# Exploring substitutions in a nanobody

The target is a glycosyl transferase family 3 N-terminal domain-containing protein from Cyanobacteriota.

Target sequence, possibly a single domain: MPERVCTPPLAVEAIVERIFETRRITRADQQVFMSALLSKDSLNLSEQQQIDRVFEGLRQGRIRVVD

Starting nanobody, numbered sequentially along the chain: QVQLVESGGGLVQAGDSLRLSCAASGRTFDIYVSGWFRQALGKEREFVAVILTELRTTYYTDSVKGRFTISRDNAKNTVYLQMNSLKPEDTAVYYCARPRRTDLRGLKDPSTYHYWGQGTQVTVSS

In silico complex, binder last:
């Protein structure tokens, strides 16, 4: 049987995990989020929900924007 | 319920500047995205600019890049569009818009946006 090809995790989910671990969002992270939100086809619902968590964390002051 | 009201439009000459304001009222606590669109006579409504409000990250359509700036005040009730170096082709009705909190995908697409202002006319004469 052919070995199943494992696609690496989508960049959004990995970035969100790191943001909550470090409590920091970088300029590069912001560009990824903007690019992903510009089209209807770039994100599934789960990924968009992860970005929503980041927005809420920013609003609550739990996440800091860094250079 | 969110209500949006644009202001600041008018008749100006090519090269002039205008600042549009979009005042929001109602439930404004969870404002993640605000956008500006425009519609010229005989054309479809087109994307101009968007801001991710907590990040202040912005994106612009190519024809306005370097000339227009979207921003917001710290009270988060008002979003601005500063329009510099205006050209006759910028003539349009300008609309501010916001999506529902729960679906933010497709920020350049007017169909993503649920809440719309009434529009403000900008006319740029040569």
């Amino acid at each position: 049987m052919p070995e199943r090809v494992c696609t690496p995790p989508l960049a959004v989910e990995a970035i969100v995990e790191r943001i909550f671990e470090t409590r920091r969002i970088t300029r590069a992270d912001q560009q990824v989020f903007m690019s992903a939100l510009l089209s209807k086809d770039s994100l599934n619902l789960s990924e968009q929900q992860q970005i929503d968590r980041v927005f809420e964390g920013l609003r609550q002051g739990r996440i800091r924007v860094v250079d | 319920q969110v209500q949006l009201v644009e202001s600041g439009g008018g008749l100006v000459q090519a090269g002039d500047s205008l600042r549009l304001s979009c005042a929001a009222s109602g439930r404004t606590f969870d404002i993640y995205v605000s956008g500006w669109f425009r519609q010229a006579l005989g054309k479809e409504r087109e994307f101009v600019a968007v801001i991710l409000t907590e990040l202040r990250t912005t994106y612009y359509t190519d024809s306005v890049k370097g000339r227009f700036t979207i921003s917001r005040d710290n009270a988060k009730n008002t979003v601005y569009l500063q329009m510099n170096s205006l050209k006759p082709e910028d003539t349009a009705v300008y609309y501010c818009a916001r999506p529902r909190r729960t679906d933010l995908r497709g920020l350049k697409d007017p169909s993503t946006y649920h809440y719309w202002g009434q529009g403000t006319q900008v006319t740029v004469s040569s």

All structures and binding effects here are model predictions, not experimental findings.

## D30W/Y59H/G106H

Problem: Does D30W/Y59H/G106H strengthen predicted binding?

Solution: No, it stays about the same, and the starting design is kept. Binder H106 retains the backbone hydrogen bond to target L37 and trades the one to S39 for a bond to K40. Binder R105 loses target L43 and Q48, so gains and losses may cancel.

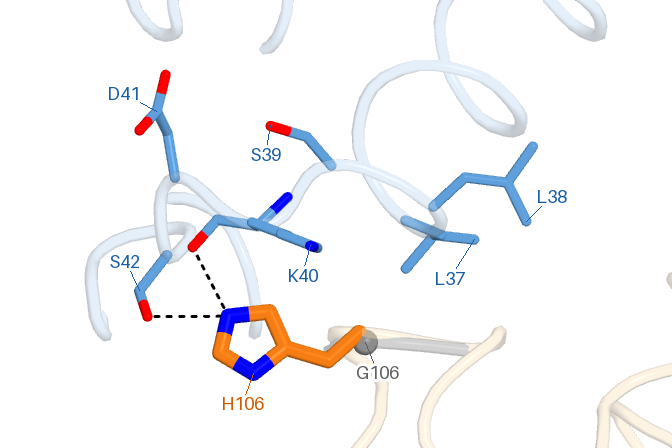
G106H near target L37, S39 and K40, with the old side chain gray, the new one orange and target residues blue. Here and below, any dashes link polar atoms that lie close in one sampled model; some don't hold up in repeat predictions, and the text doesn't count them.

## D30E/V50I/L107H

Problem: Does D30E/V50I/L107H cost us any predicted binding?

Solution: Yes, it weakens. Binder E30 gains a salt bridge to target R59, and I50 reaches target L38. However, H107 loses leucine's packing and backbone bond with that same residue, which may outweigh both gains.

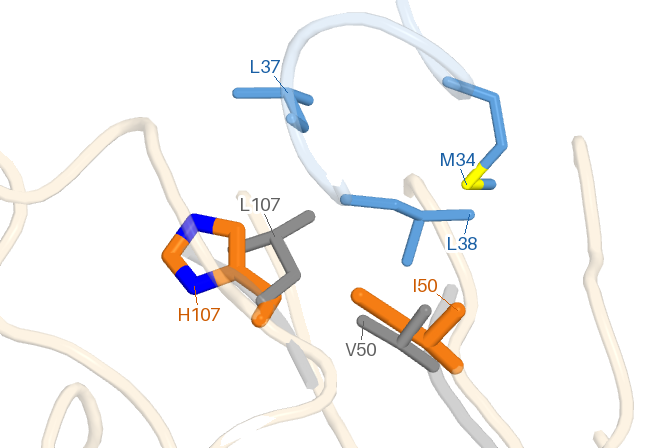
L107H and V50I beside target M34, L37 and L38.

## Y59N/R101F

Problem: Is the Y59N/R101F variant predicted to bind more tightly than the best design so far?

Solution: No, less tightly. Binder N59 still rests against target M34 and L38. The likelier cause is uncharged F101, which cannot replace arginine's salt bridge to target E56 and finds no lasting contact.

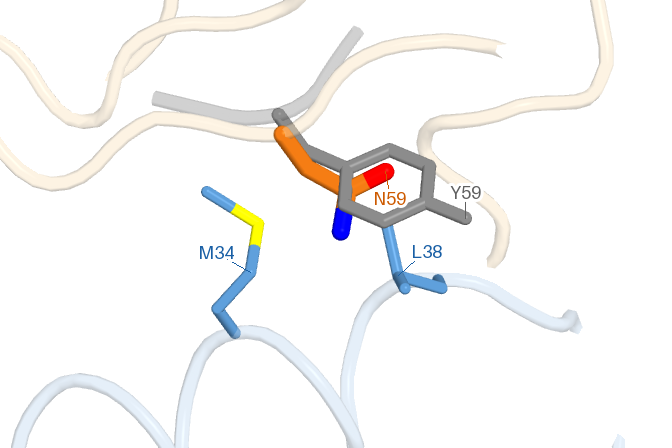
Y59N beside target M34 and L38.

## Y59F/S111R

Problem: Does Y59F/S111R strengthen modelled binding?

Solution: No, it is essentially unchanged. Binder F59 covers target M34 and L38 as tyrosine does, suggesting that this hydrophobic patch has little need for the hydroxyl. Binder S111 only grazes target K40, and R111 has no steady partner.

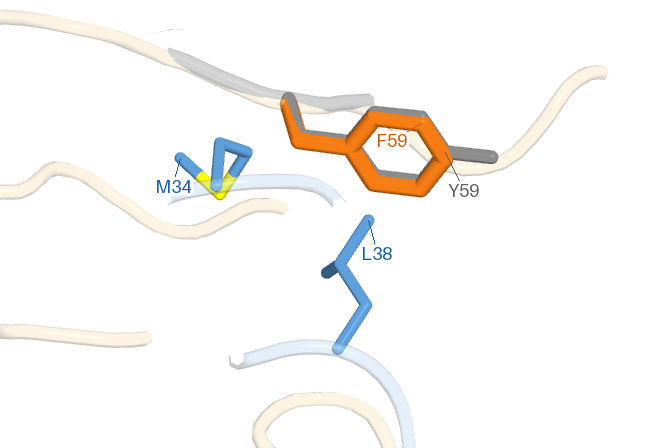
Y59F beside target M34 and L38.

## L104V/G106I/D109T

Problem: Does L104V/G106I/D109T cost us any computed affinity?

Solution: Yes, a great deal. The shorter V104 loses target F55, I106 drops glycine's backbone bonds to target L37 and S39, and T109 leaves target K40. Binder R101 also loses its salt bridge, suggesting a wider disturbance of the CDR3 loop.

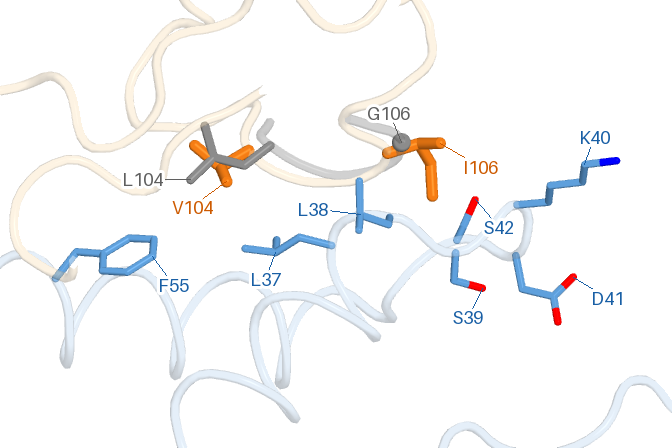
G106I and L104V with target L37 through S42 and F55.

## G106P/K108Q/D109I

Problem: Is G106P/K108Q/D109I expected to bind more tightly than the best design so far?

Solution: No, less tightly. Proline has no backbone NH to donate, which may explain why P106 loses the bonds to target L37 and S39. Binder Q108 gains a hydrogen bond to target L38, but binder L107 lets go of that residue, and I109 leaves target K40.

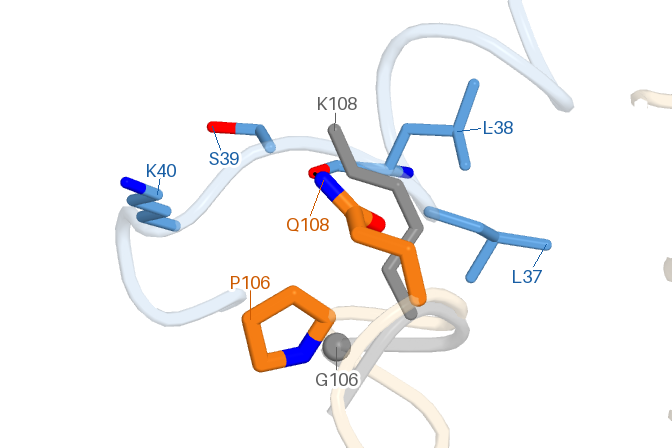
G106P and K108Q along target L37 through K40.

## Y59F/L104S/G106P

Problem: Does Y59F/L104S/G106P strengthen predicted binding?

Solution: No, it gets much weaker. Small, polar S104 abandons target F55, and P106 again lacks glycine's backbone bonds. Since F59 keeps its packing and is tolerated in Y59F/S111R, the CDR3 substitutions are the likelier causes.

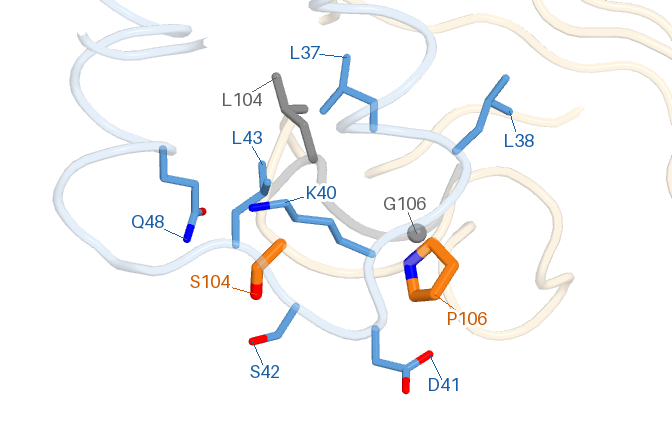
G106P and L104S near target L37, K40, D41 and Q48.

## D30N/L52V

Problem: Does D30N/L52V cost us anything in modelled binding?

Solution: No, it holds about level, and the starting design stays. Binder V52 meets target M34 and F55 as leucine does, so a smaller hydrophobic residue seems adequate. N30 removes a negative charge near target E56 and contacts R59, but binder Y32 loses its hydrogen bond to target E56.

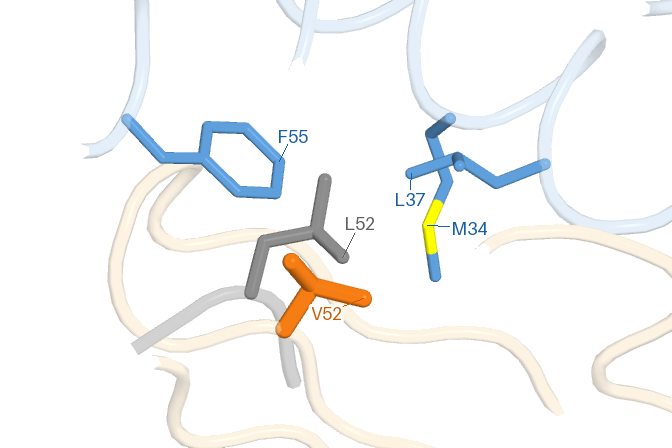
L52V among target M34, L37 and F55.

## L55P/L104Y

Problem: Is L55P/L104Y predicted to bind more tightly than the best design so far?

Solution: Yes, more tightly, and both substitutions carry forward. Where binder L104 leans only on target F55, Y104 also reaches L37, Q48 and D52, hydrogen-bonding to D52 and, through its backbone, Q48. A ring with a polar tip plausibly suits this mixed helical surface. Binder P55 swaps target L58 for V65 and gains a backbone bond to Q30, so neither substitution gets sole credit.

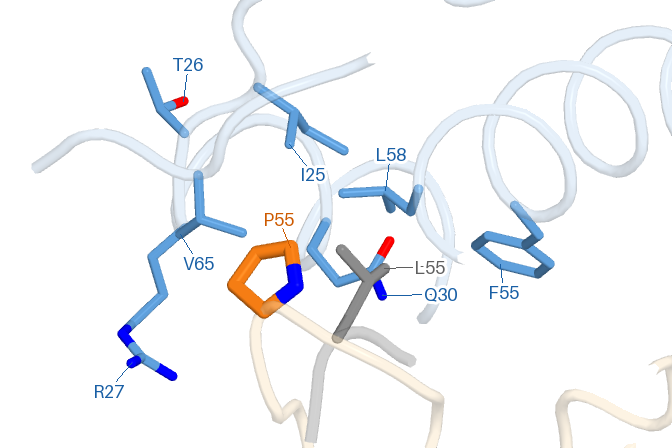
L55P near target I25, Q30, L58 and V65.

## R56G/T57S/R105S

Problem: Does R56G/T57S/R105S strengthen computed binding?

Solution: No, it gets weaker. Binder S105 trades arginine's contacts with target L43, N44 and L45 for hydrogen bonds to S39 and K40. Binder R56 has little contact to lose, and S57 adds a bond to target Q31. Nearby P55, however, stops packing against target I25 and Q30, so a shifted CDR2 may contribute.

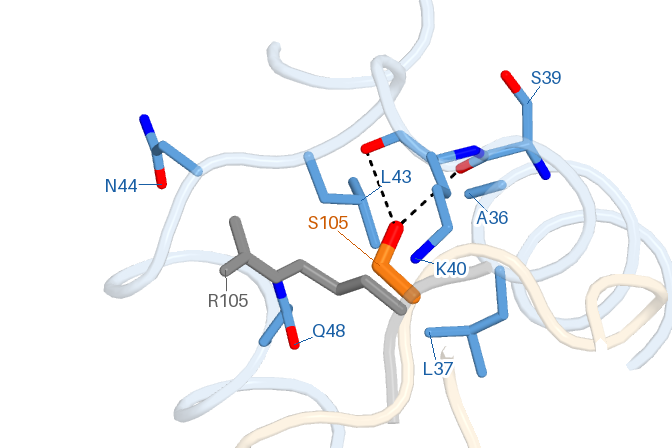
R105S near target S39, K40, L43 and Q48.

## L52M/D103T/G106N

Problem: Does L52M/D103T/G106N cost us any predicted binding?

Solution: Yes, the loss is large. M52 keeps target M34 but loses Q30, T103 leaves target L45, and N106 lacks glycine's backbone bond to target L37. With losses at all three sites, no single cause stands out.

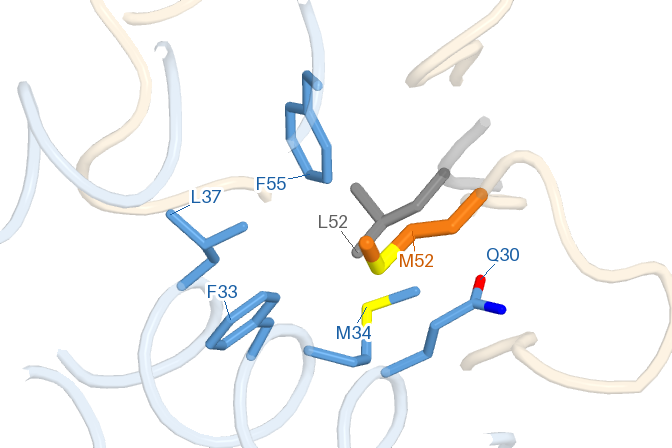
L52M near target Q30, M34 and F55.

## Y59H/R105K

Problem: Is Y59H/R105K expected to bind more tightly than the best design so far?

Solution: No, far less tightly. Binder H59 keeps its packing. K105 preserves the charge and the hydrogen bond to target L43 but no longer lies against L43, N44 and L45, while binder Y104 loses its bond to target Q48. These changes do not fully explain so large a drop.

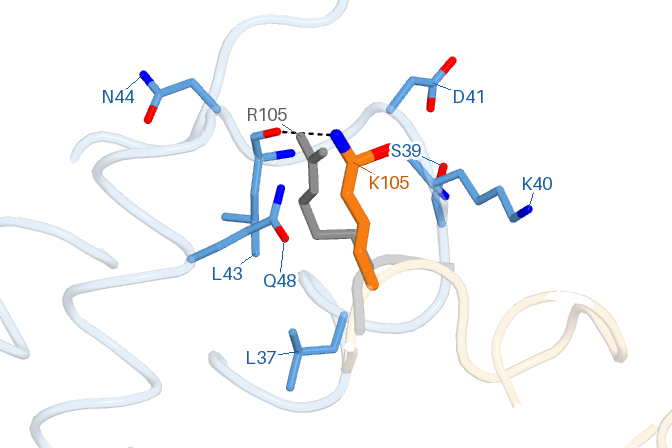
R105K near target L43, N44 and Q48.

## E54Y/R105L/G106N

Problem: Does E54Y/R105L/G106N strengthen modelled binding?

Solution: No, it gets much weaker. Y54 gains packing against target L58 and R59, and N106 keeps the backbone bond to target L37. L105 loses arginine's bond to target L43, and CDR2 rearranges around target Q30, but the contacts offer no clear explanation.

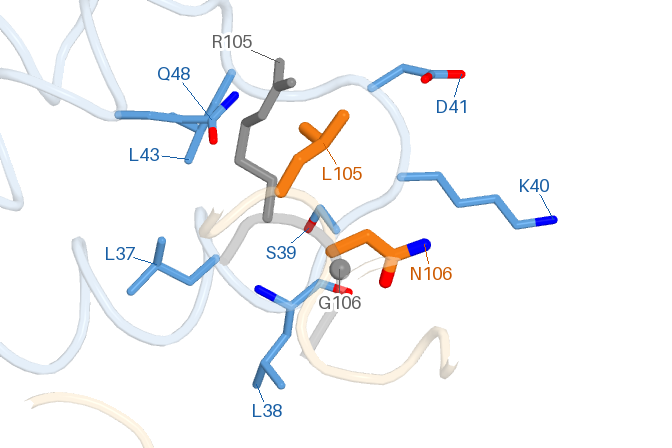
R105L and G106N near target L37, K40, L43 and Q48.

## P55L/R105S/G106N

Problem: Does P55L/R105S/G106N cost us any predicted binding?

Solution: No, it gains, and all three substitutions carry forward. The restored L55 again spans target I25, Q30 and L58. S105 gives up arginine's reach but bonds to target Q48 through its backbone, while N106 keeps the bond to target L37 and adds packing against K40. R105S and G106N each also appear in losing variants, so their value probably depends on context.

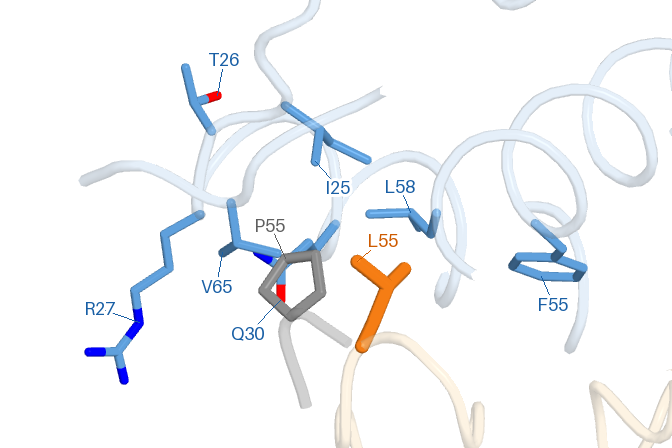
P55L near target I25, Q30, L58 and V65.

## L55S/L107Y

Problem: Is L55S/L107Y predicted to bind more tightly than the best design so far?

Solution: No, far less tightly, and its placement on the target is too uncertain to read contacts. Serine may forfeit leucine's hydrophobic packing against target I25 and L58, while tyrosine may be too bulky beside target L37.

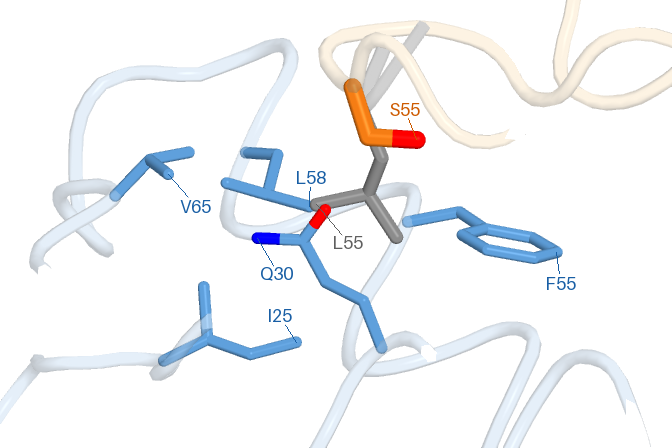
L55S, laid onto the earlier design's pose, near target I25, Q30 and L58.

## D30E/L52K

Problem: Does D30E/L52K strengthen computed binding?

Solution: No, it gets much weaker, and no reliable bound structure emerges. Binder D30 only brushes target R59, whereas L52 nestles among target M34, L37 and F55. Burying a charged lysine there is a plausible, though unconfirmed, cause.

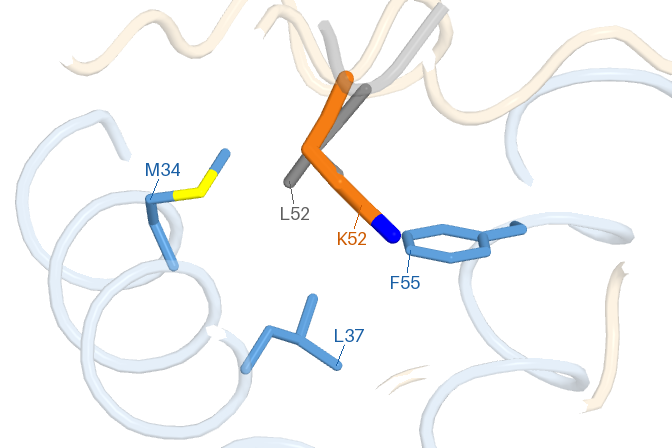
L52K with target M34, L37 and F55.

## Y104F/L107H

Problem: Does Y104F/L107H cost us any predicted binding?

Solution: Yes, a great deal. F104 lacks tyrosine's hydroxyl and loses target D52 and F55, along with the backbone bond to Q48. H107 keeps leucine's contacts with target L37. This points toward the hydroxyl, but L107H also appears in an earlier losing variant and may share responsibility.

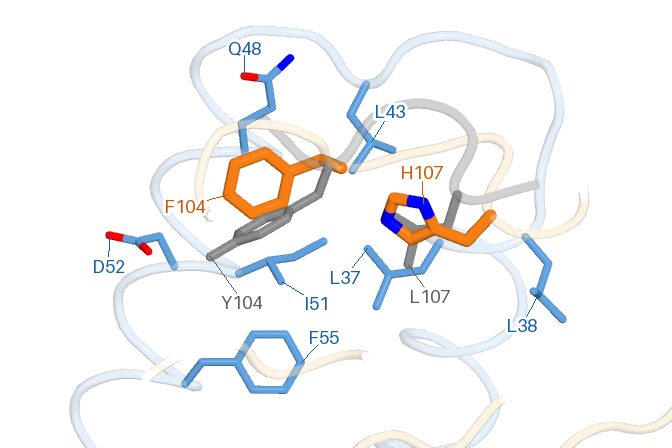
Y104F and L107H near target L37, Q48, I51, D52 and F55.

## What this target wants from a binder

The best design overall is the P55L/R105S/G106N variant, which differs from the start by L104Y/R105S/G106N.

Final sequence: QVQLVESGGGLVQAGDSLRLSCAASGRTFDIYVSGWFRQALGKEREFVAVILTELRTTYYTDSVKGRFTISRDNAKNTVYLQMNSLKPEDTAVYYCARPRRTDYSNLKDPSTYHYWGQGTQVTVSS

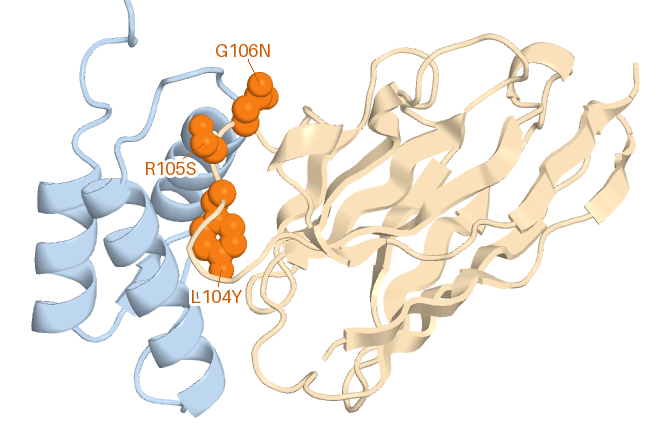
The final complex, with the target pale blue, the binder pale orange and the L104Y/R105S/G106N side chains as orange spheres.

The predictions favor hydrophobic packing from CDR2: binder L52 against target M34, L37 and F55, binder L55 against target I25 and L58, and tyrosine or phenylalanine at binder 59 over target M34 and L38. In CDR3, they favor Y104, which combines packing with a hydrogen bond to target D52, and positively charged R101 opposite target D52 and E56. Binder S105, N106 and L107 work as a set, offering backbone bonds to target Q48 and L37. Binder Y32 adds hydrogen bonds to target E56 and R59.

The predictions disfavor variants that put a charge at binder 52, remove it at 101, shrink 104, place proline or isoleucine at 106, or replace L107 with a ring. Because these substitutions all come in combinations, each warning remains an inference.